Side-chain replacements in a minibinder against a DUF6398 domain-containing protein

The starting design was a 70-residue helical minibinder that rested mainly through its first two helices on a DUF6398 domain-containing protein from the Terrabacteria group. All structures and outcomes here came from computation, and none from an assay.

Target sequence: MARRSSSQQVPKEMQKRFEEIVQLTDAFSQAYLNDEYLQLCRELTATLCRKLPSPLAQGKVPTWTCGIIHALGMVNFLFDSSQTPHIVVSQIWQYFALSSSTMQAKSKQIRDLLGMYPMDPDWSLPSMIDKNLLAWMVNINGIIIDVRQAPREIQEIAFRKGLIPYVPDA

Starting binder: NELLREYLIKMKALNPGERKMQFDRLVKGLVEYQPLDEKEFREILELIRDVLGEEFAERFRRAWEEFLRR

Folding the sequences together gives this model.
């Protein structure tokens, strides 16, 4: 199942950190990105808050915010001029008055912790997931198929197993 | 990484044009927006070689080396 769509809920002890960070990611997303990034930043922040121990319990809020935005930008090719939205990577760390190396180190810490990589379906923008061919391909008995072309029963099984992000055609 | 291996296996099932396009996007994301250390590079290189073959492994190596010269 699509875990990122399930919750922006966080433990009570992390609620203040969550709100501090998302206030900044909301502001950045509204100024330079869009609502999809705004929600995805909130989902990533909440996921980090739910870690035991949470990495967000310590460290500076702007530093984490910068890393969160960059990590999602990496997955969704935010820095590629062919994308919409598109920004230059320096706009992130300049906005938060940090260095590129600080941003990249924090972004890498987040991506390593969650196993994030380019085109990761778990952290792809909703508008991009339909175009991510890899999100829909499943290995069935040694044969790789595009589940969107499979019978509805197979699509439902794949969805229940967490292999595709949603059941198409509804 | 098991997730990356699964994605490379899926790329292998694509037609040649789409495979090359998706591979080039993956490589761009792997090398341009995060520095890979030498250990990480070699692990990914061998994974690409194992799944997609030498031609794609060489494409990855060239991209990484070009990024390093920047």
């Amino acid at each position: 199942m699509a875990r990122r769509s399930s919750s922006q809920q966080v433990p009570k002890e992390m609620q203040k950190r969550f709100e501090e960070i998302v206030q900044l990611t909301d502001a950045f997303s509204q100024a330079y990105l869009n609502d999809e990034y705004l929600q995805l930043c909130r989902e990533l922040t909440a996921t980090l808050c739910r870690k035991l121990p949470s990495p967000l319990a310590q460290g500076k809020v702007p530093t984490w915010t910068c890393g969160i935005i960059h990590a999602l930008g990496m997955v969704n090719f935010l820095f590629d001029s062919s994308q919409t939205p598109h920004i230059v990577v320096s706009q992130i760390w300049q906005y938060f008055a940090l260095s590129s190396s600080t941003m990249q180190a924090k972004s890498k810490q987040i991506r390593d912790l969650l196993g994030m990589y380019p085109m990761d379906p778990d952290w792809s923008l909703p508008s991009m997931i339909d175009k991510n061919l890899l999100a829909w391909m499943v290995n069935i008995n040694g044969i790789i198929i595009d589940v969107r072309q499979a019978p509805r029963e197979i699509q439902e099984i794949a969805f229940r197993k967490g292999l595709i992000p949603y059941v198409p055609d509804a | 990484n098991e997730l990356l291996r699964e994605y490379l296996i899926k790329m292998k099932a694509l037609n040649p044009g789409e495979r090359k396009m998706q591979f080039d996007r993956l490589v761009k994301g792997l090398v341009e927006y995060q520095p890979l250390d030498e250990k990480e590079f070699r692990e990914i290189l061998e994974l690409i070689r194992d799944v997609l073959g030498e031609e794609f492994a060489e494409r990855f190596r060239r991209a990484w080396e070009e990024f390093l010269r920047r």

The binder's first helix ran along target Tyr117, Pro121, Leu134, Met137 and Ile144. Its second covered target Phe77, Pro118, Met119 and Leu133, while its third reached target Lys108.

Round 1 made the replacement p.Gln22Tyr in the second helix, and computed binding went up sharply. Glutamine had only grazed target Met119 and Leu133. Tyrosine lay against target Leu133 and Leu134 and hydrogen-bonded to the backbone of Lys131 and Leu133. A ring tipped with a hydroxyl probably suited this mix of greasy side chains and exposed backbone. The variant became the incumbent, the design on which the next round was built and judged.

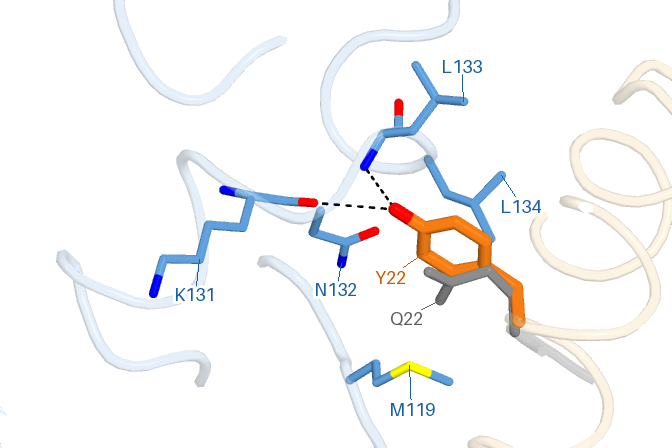
p.Gln22Tyr beside target Met119 and Lys131 to Leu134, with the old side chain gray, the new one orange and target residues blue. Throughout, dashed lines are the polar contacts of just the one model drawn; the text follows the consensus of the predictions, so the two can differ.

Round 2 combined p.Tyr7Leu/p.Lys10Met/p.Leu30Met and was predicted to be severely damaging. In the incumbent's first helix, Tyr7 had hydrogen-bonded to the target backbone at Met119, and Lys10 at Leu134 and Met137. Leu30, in the second helix, had touched target Pro118. The variant could not be placed reliably, so its contacts were unknown. Losing those hydrogen bonds may have mattered, but no single replacement could be blamed, and all were dropped.

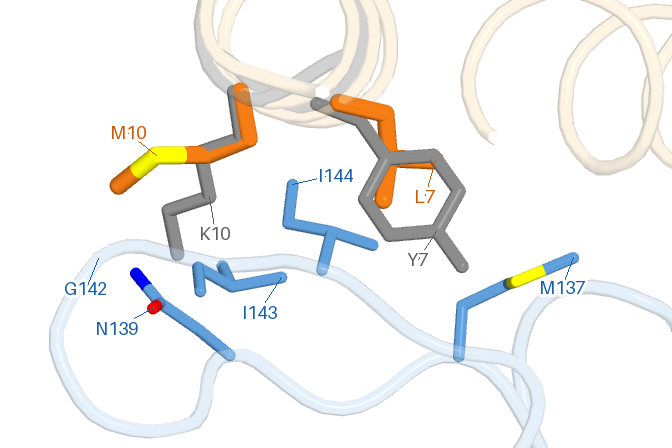
p.Tyr7Leu/p.Lys10Met, with the old binder overlaid on the new pose, near target Met137, Asn139 and Ile144.

Round 3 introduced p.Leu3Asn early in the first helix, and the variant was predicted to bind better. Leucine had simply leaned on target Tyr117. Asparagine kept that contact and added hydrogen bonds to the backbone of target Leu114 and Gly115, plausibly pinning down this end of the helix. Elsewhere, binder Glu6 gained a hydrogen bond to target Asn139, while binder Lys10 lost its bond to target Leu134. Asn3 was carried forward.

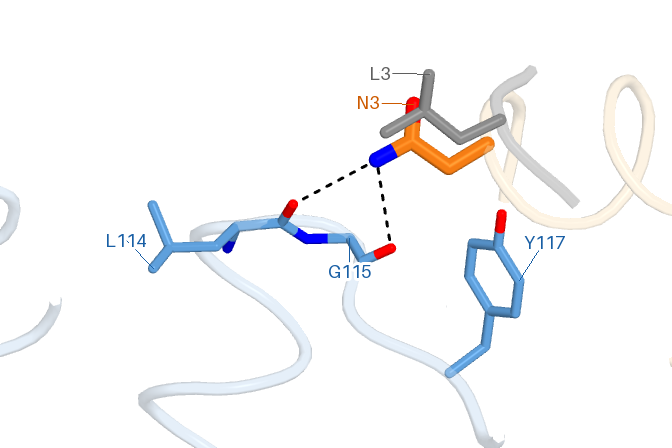
p.Leu3Asn with target Leu114, Gly115 and Tyr117.

In round 4, p.Arg25Lys in the second helix left computed binding about level. Both residues lay across target Phe77 and Met119, suggesting that either long, positively charged side chain could supply the hydrocarbon stem for this spot. The incumbent kept arginine.

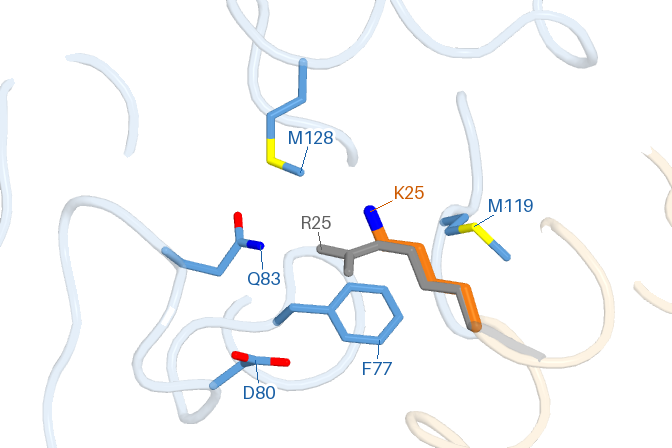
p.Arg25Lys among target Phe77, Asp80, Gln83, Met119 and Met128.

Round 5 brought p.Asn1Met/p.Tyr7Phe/p.Arg25Lys, a set predicted to be advantageous. Binder Asn1 had touched target Gly115, whereas Met1 found no steady partner. Phe7 met the same target residues as tyrosine had (Tyr117, Met119, Pro121 and Leu134), and Lys25 kept arginine's contacts. Removing a hydroxyl from a largely nonpolar patch was a possible explanation, though this round alone could not separate the replacements. All three entered the incumbent.

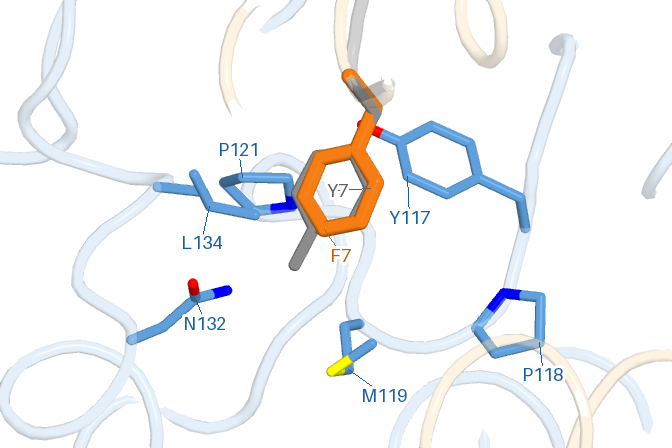
p.Tyr7Phe with target Tyr117, Met119, Pro121 and Leu134.

Round 6 made the reversal p.Phe7Tyr alone, and computed binding went down. Tyrosine gained a hydrogen bond to target Asp120 but no longer touched target Leu134. The new bond apparently did not repay the lost packing or the cost of stripping water from the hydroxyl. This supported a role for Phe7 in the previous gain, and it stayed.

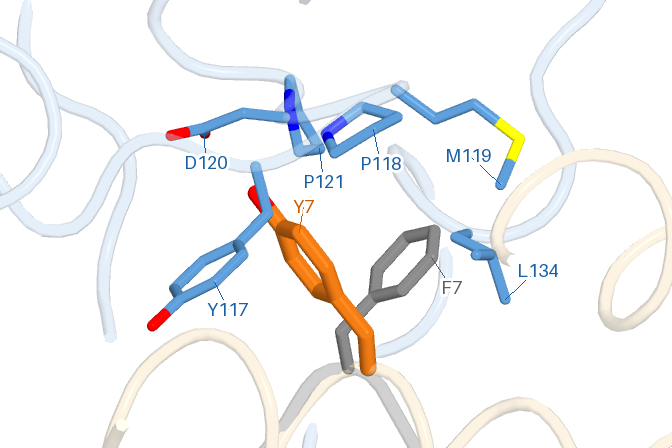
p.Phe7Tyr against target Tyr117 to Pro121 and Leu134.

Round 7 tried p.Phe7Asn, which was predicted to bind more weakly. Asparagine touched and hydrogen-bonded to target Tyr117 but gave up Met119, Pro121 and Leu134. A short polar side chain presumably could not span the hydrophobic surface that the ring had covered. Phe7 was retained.

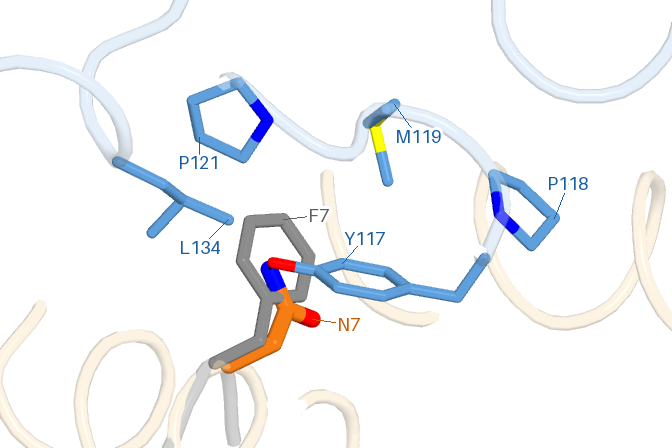
p.Phe7Asn near target Tyr117, Met119, Pro121 and Leu134.

With p.Ile9Gly/p.Leu26Phe/p.Leu30Tyr in round 8, computed binding fell steeply. Glycine in the first helix lost most of isoleucine's contact with target Ile144. In the second helix, both new rings still met target Pro118, as the leucines had, and Phe26 also reached target Tyr117 and Met119. Binder Asn3, however, lost its hydrogen bonds to the target backbone. Glycine may have loosened its helix, or the larger rings may have shifted the binder. The causes could not be separated, and the set was discarded.

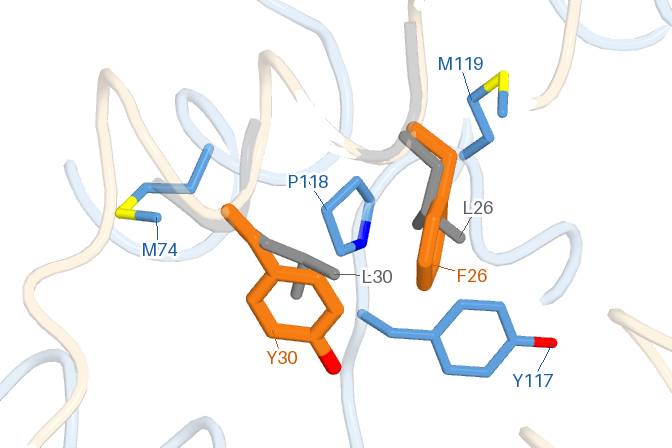
p.Leu26Phe/p.Leu30Tyr with target Met74, Tyr117, Pro118 and Met119.

Round 9 placed p.Lys10Ser in the first helix and was predicted to be damaging. Lysine had lain along target Met137 and hydrogen-bonded to its backbone. Serine only brushed target Leu134, Met137 and Ile144, and binder Leu14 also lost touch with Met137. Serine can form hydrogen bonds too, but it probably lacked the reach, so Lys10 remained.

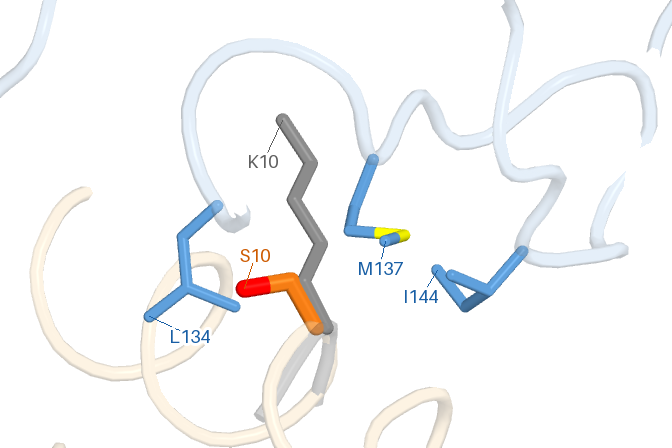
p.Lys10Ser beside target Leu134, Met137 and Ile144.

The round 10 variant, p.Tyr22Leu, was predicted to bind worse. Leucine still met target Leu133 and Leu134, but it lost tyrosine's contacts with Met119 and Asn132 and the bonds to the target backbone. Binder Leu14 also parted from target Leu133 and Leu134, and binder Met11 from Leu134. Hydrophobicity alone seemed insufficient here, and the incumbent kept Tyr22.

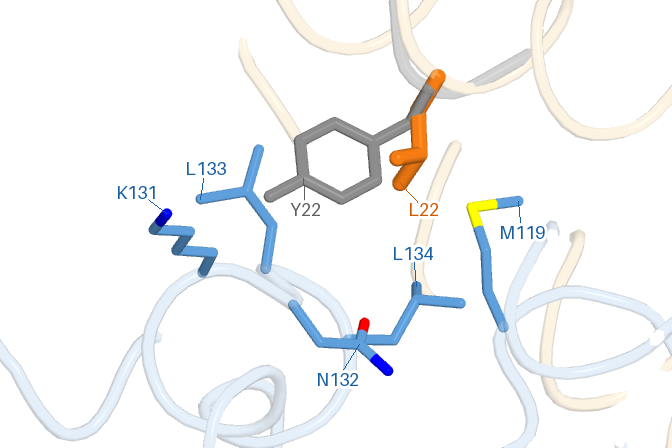
p.Tyr22Leu with target Met119 and Lys131 to Leu134.

Round 11 made p.Lys28Arg in the second helix, which was predicted to be tolerated. Arginine formed the same salt bridge with target Asp80 as lysine had, so either positive group appeared to serve. With no clear gain, Lys28 stayed.

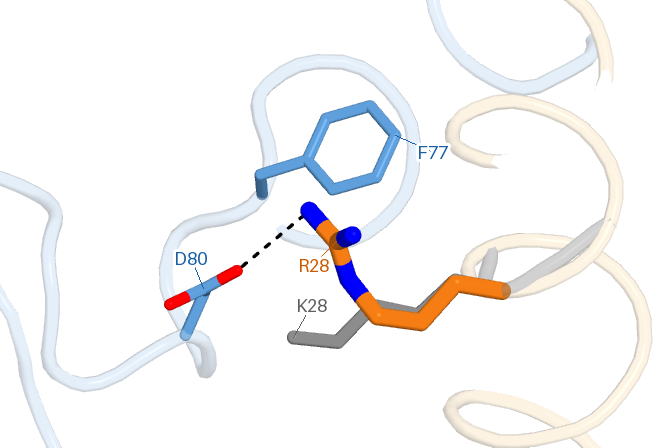
p.Lys28Arg near target Phe77 and Asp80.

In round 12, p.Glu6Leu in the first helix made little difference to computed binding. Glutamate only skimmed target Asn139 in this incumbent, and leucine made no lasting contact, consistent with a peripheral position. Binder Phe7 lost its contact with target Pro121 at no evident cost. The replacement was not kept.

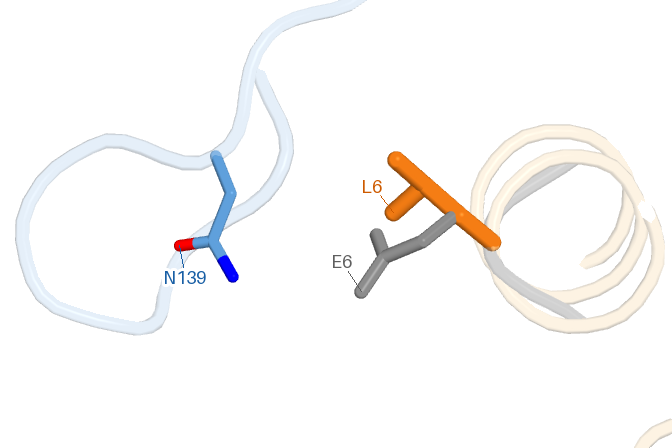
p.Glu6Leu and target Asn139.

Round 13 put p.Glu40Trp in the third helix, and computed binding dropped. Glutamate had formed a salt bridge with target Lys108, although it also sat near the like charge of target Asp112. Tryptophan held no steady contact with the target. Binder Asp37 paired with Lys108 instead, but binder Asn3, Leu14 and Tyr33 each lost some packing. The original charge pair was probably worth more than relief from the repulsion, and Glu40 was retained.

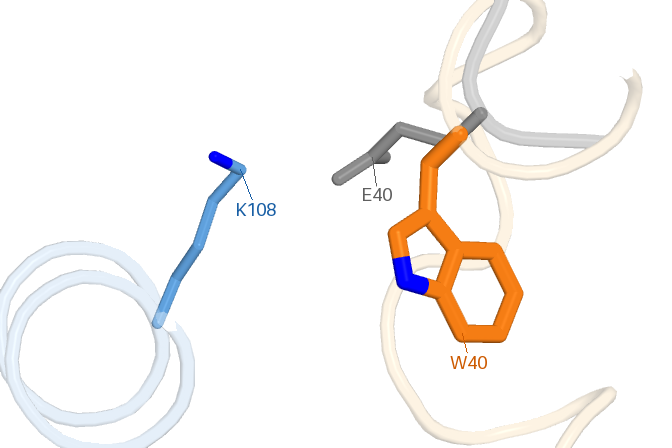
p.Glu40Trp and target Lys108.

Round 14 tested p.Asn3Tyr, and predicted binding was essentially unchanged. Tyrosine gave up the hydrogen bonds to the backbone of target Leu114 and Gly115, still touched Gly115 and Tyr117, and reached target Arg3. The ring's broader surface may have made up for the missing bonds. The incumbent kept asparagine.

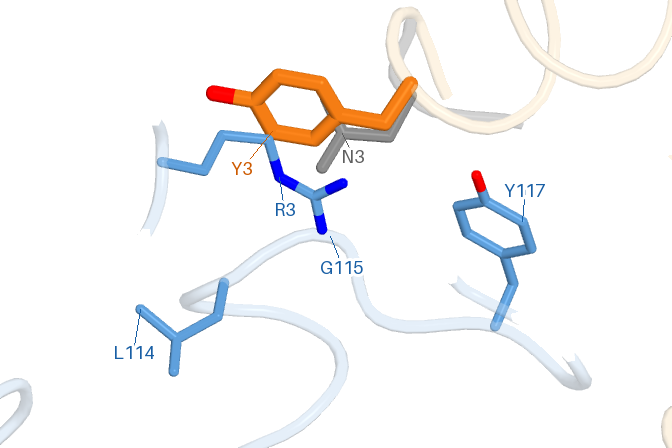
p.Asn3Tyr among target Arg3, Leu114, Gly115 and Tyr117.

Round 15 introduced p.Gln34Ser in the loop after the second helix and was predicted to be neutral. Glutamine had rested on target Met74 and Arg111 and hydrogen-bonded to the latter. Serine lost that packing but bonded to both target Gln104 and Arg111, apparently an even trade. Gln34 stayed.

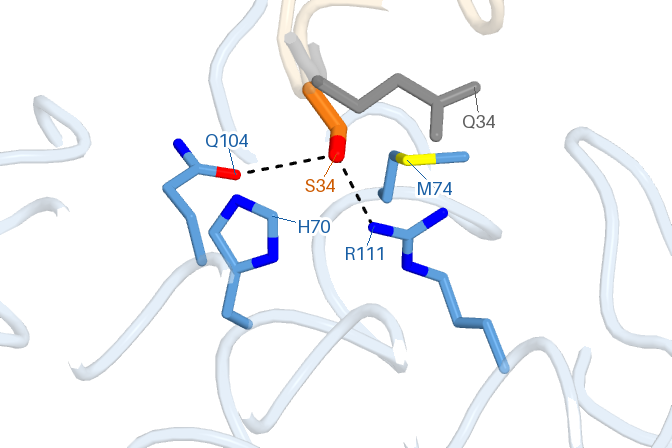
p.Gln34Ser with target His70, Met74, Gln104 and Arg111.

Round 16 made p.Tyr22Glu, and the variant was predicted to bind much more weakly. Glutamate touched target Met119 and Leu133 but lost Asn132, Leu134 and the backbone hydrogen bonds. A charge beside nonpolar side chains is costly, and a carboxylate cannot donate a hydrogen bond as a hydroxyl can, which may explain why it fared worse than leucine. It was not carried forward.

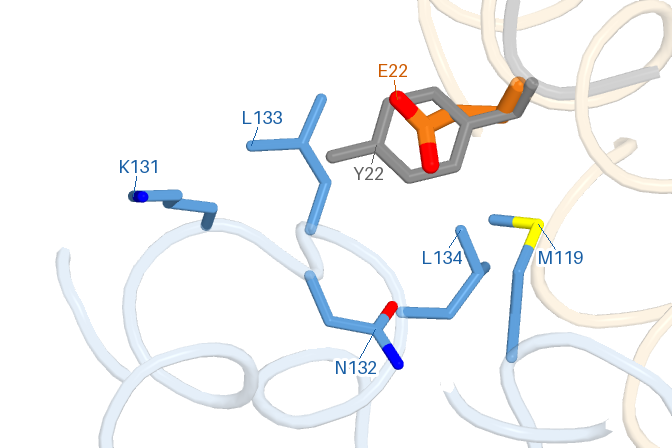
p.Tyr22Glu beside target Met119 and Lys131 to Leu134.

The best design overall was the incumbent from round 5. It carried p.Asn1Met/p.Leu3Asn/p.Tyr7Phe/p.Gln22Tyr/p.Arg25Lys and was predicted, with a confidently modelled interface, to bind far more tightly than the start.

Final binder: MENLREFLIKMKALNPGERKMYFDKLVKGLVEYQPLDEKEFREILELIRDVLGEEFAERFRRAWEEFLRR

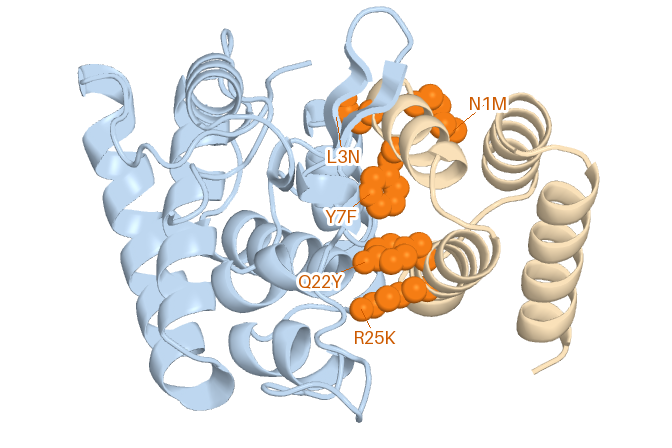
The final complex, with the target pale blue, the binder pale orange and side chains that differ from the start as orange spheres.

Against this target, the predictions favored two aromatic binder residues on the surface around target Met119 and Leu134. Position 22 did best with tyrosine, which combined packing with hydrogen bonds to the target backbone, while position 7 did best with the plain ring of phenylalanine. They also favored a long lysine at binder position 10 reaching target Met137, and glutamate at 40 facing target Lys108. There was more freedom elsewhere in the binder: asparagine or tyrosine at 3, glutamate or leucine at 6, lysine or arginine at 25 and 28, and glutamine or serine at 34.

The predictions argued against glutamate, glutamine or leucine at binder position 22, polar groups at 7, a short side chain at 10 and tryptophan at 40. Glycine at 9 with aromatic rings at 26 and 30 was disfavored only as a set, as was leucine at 7 with methionines at 10 and 30.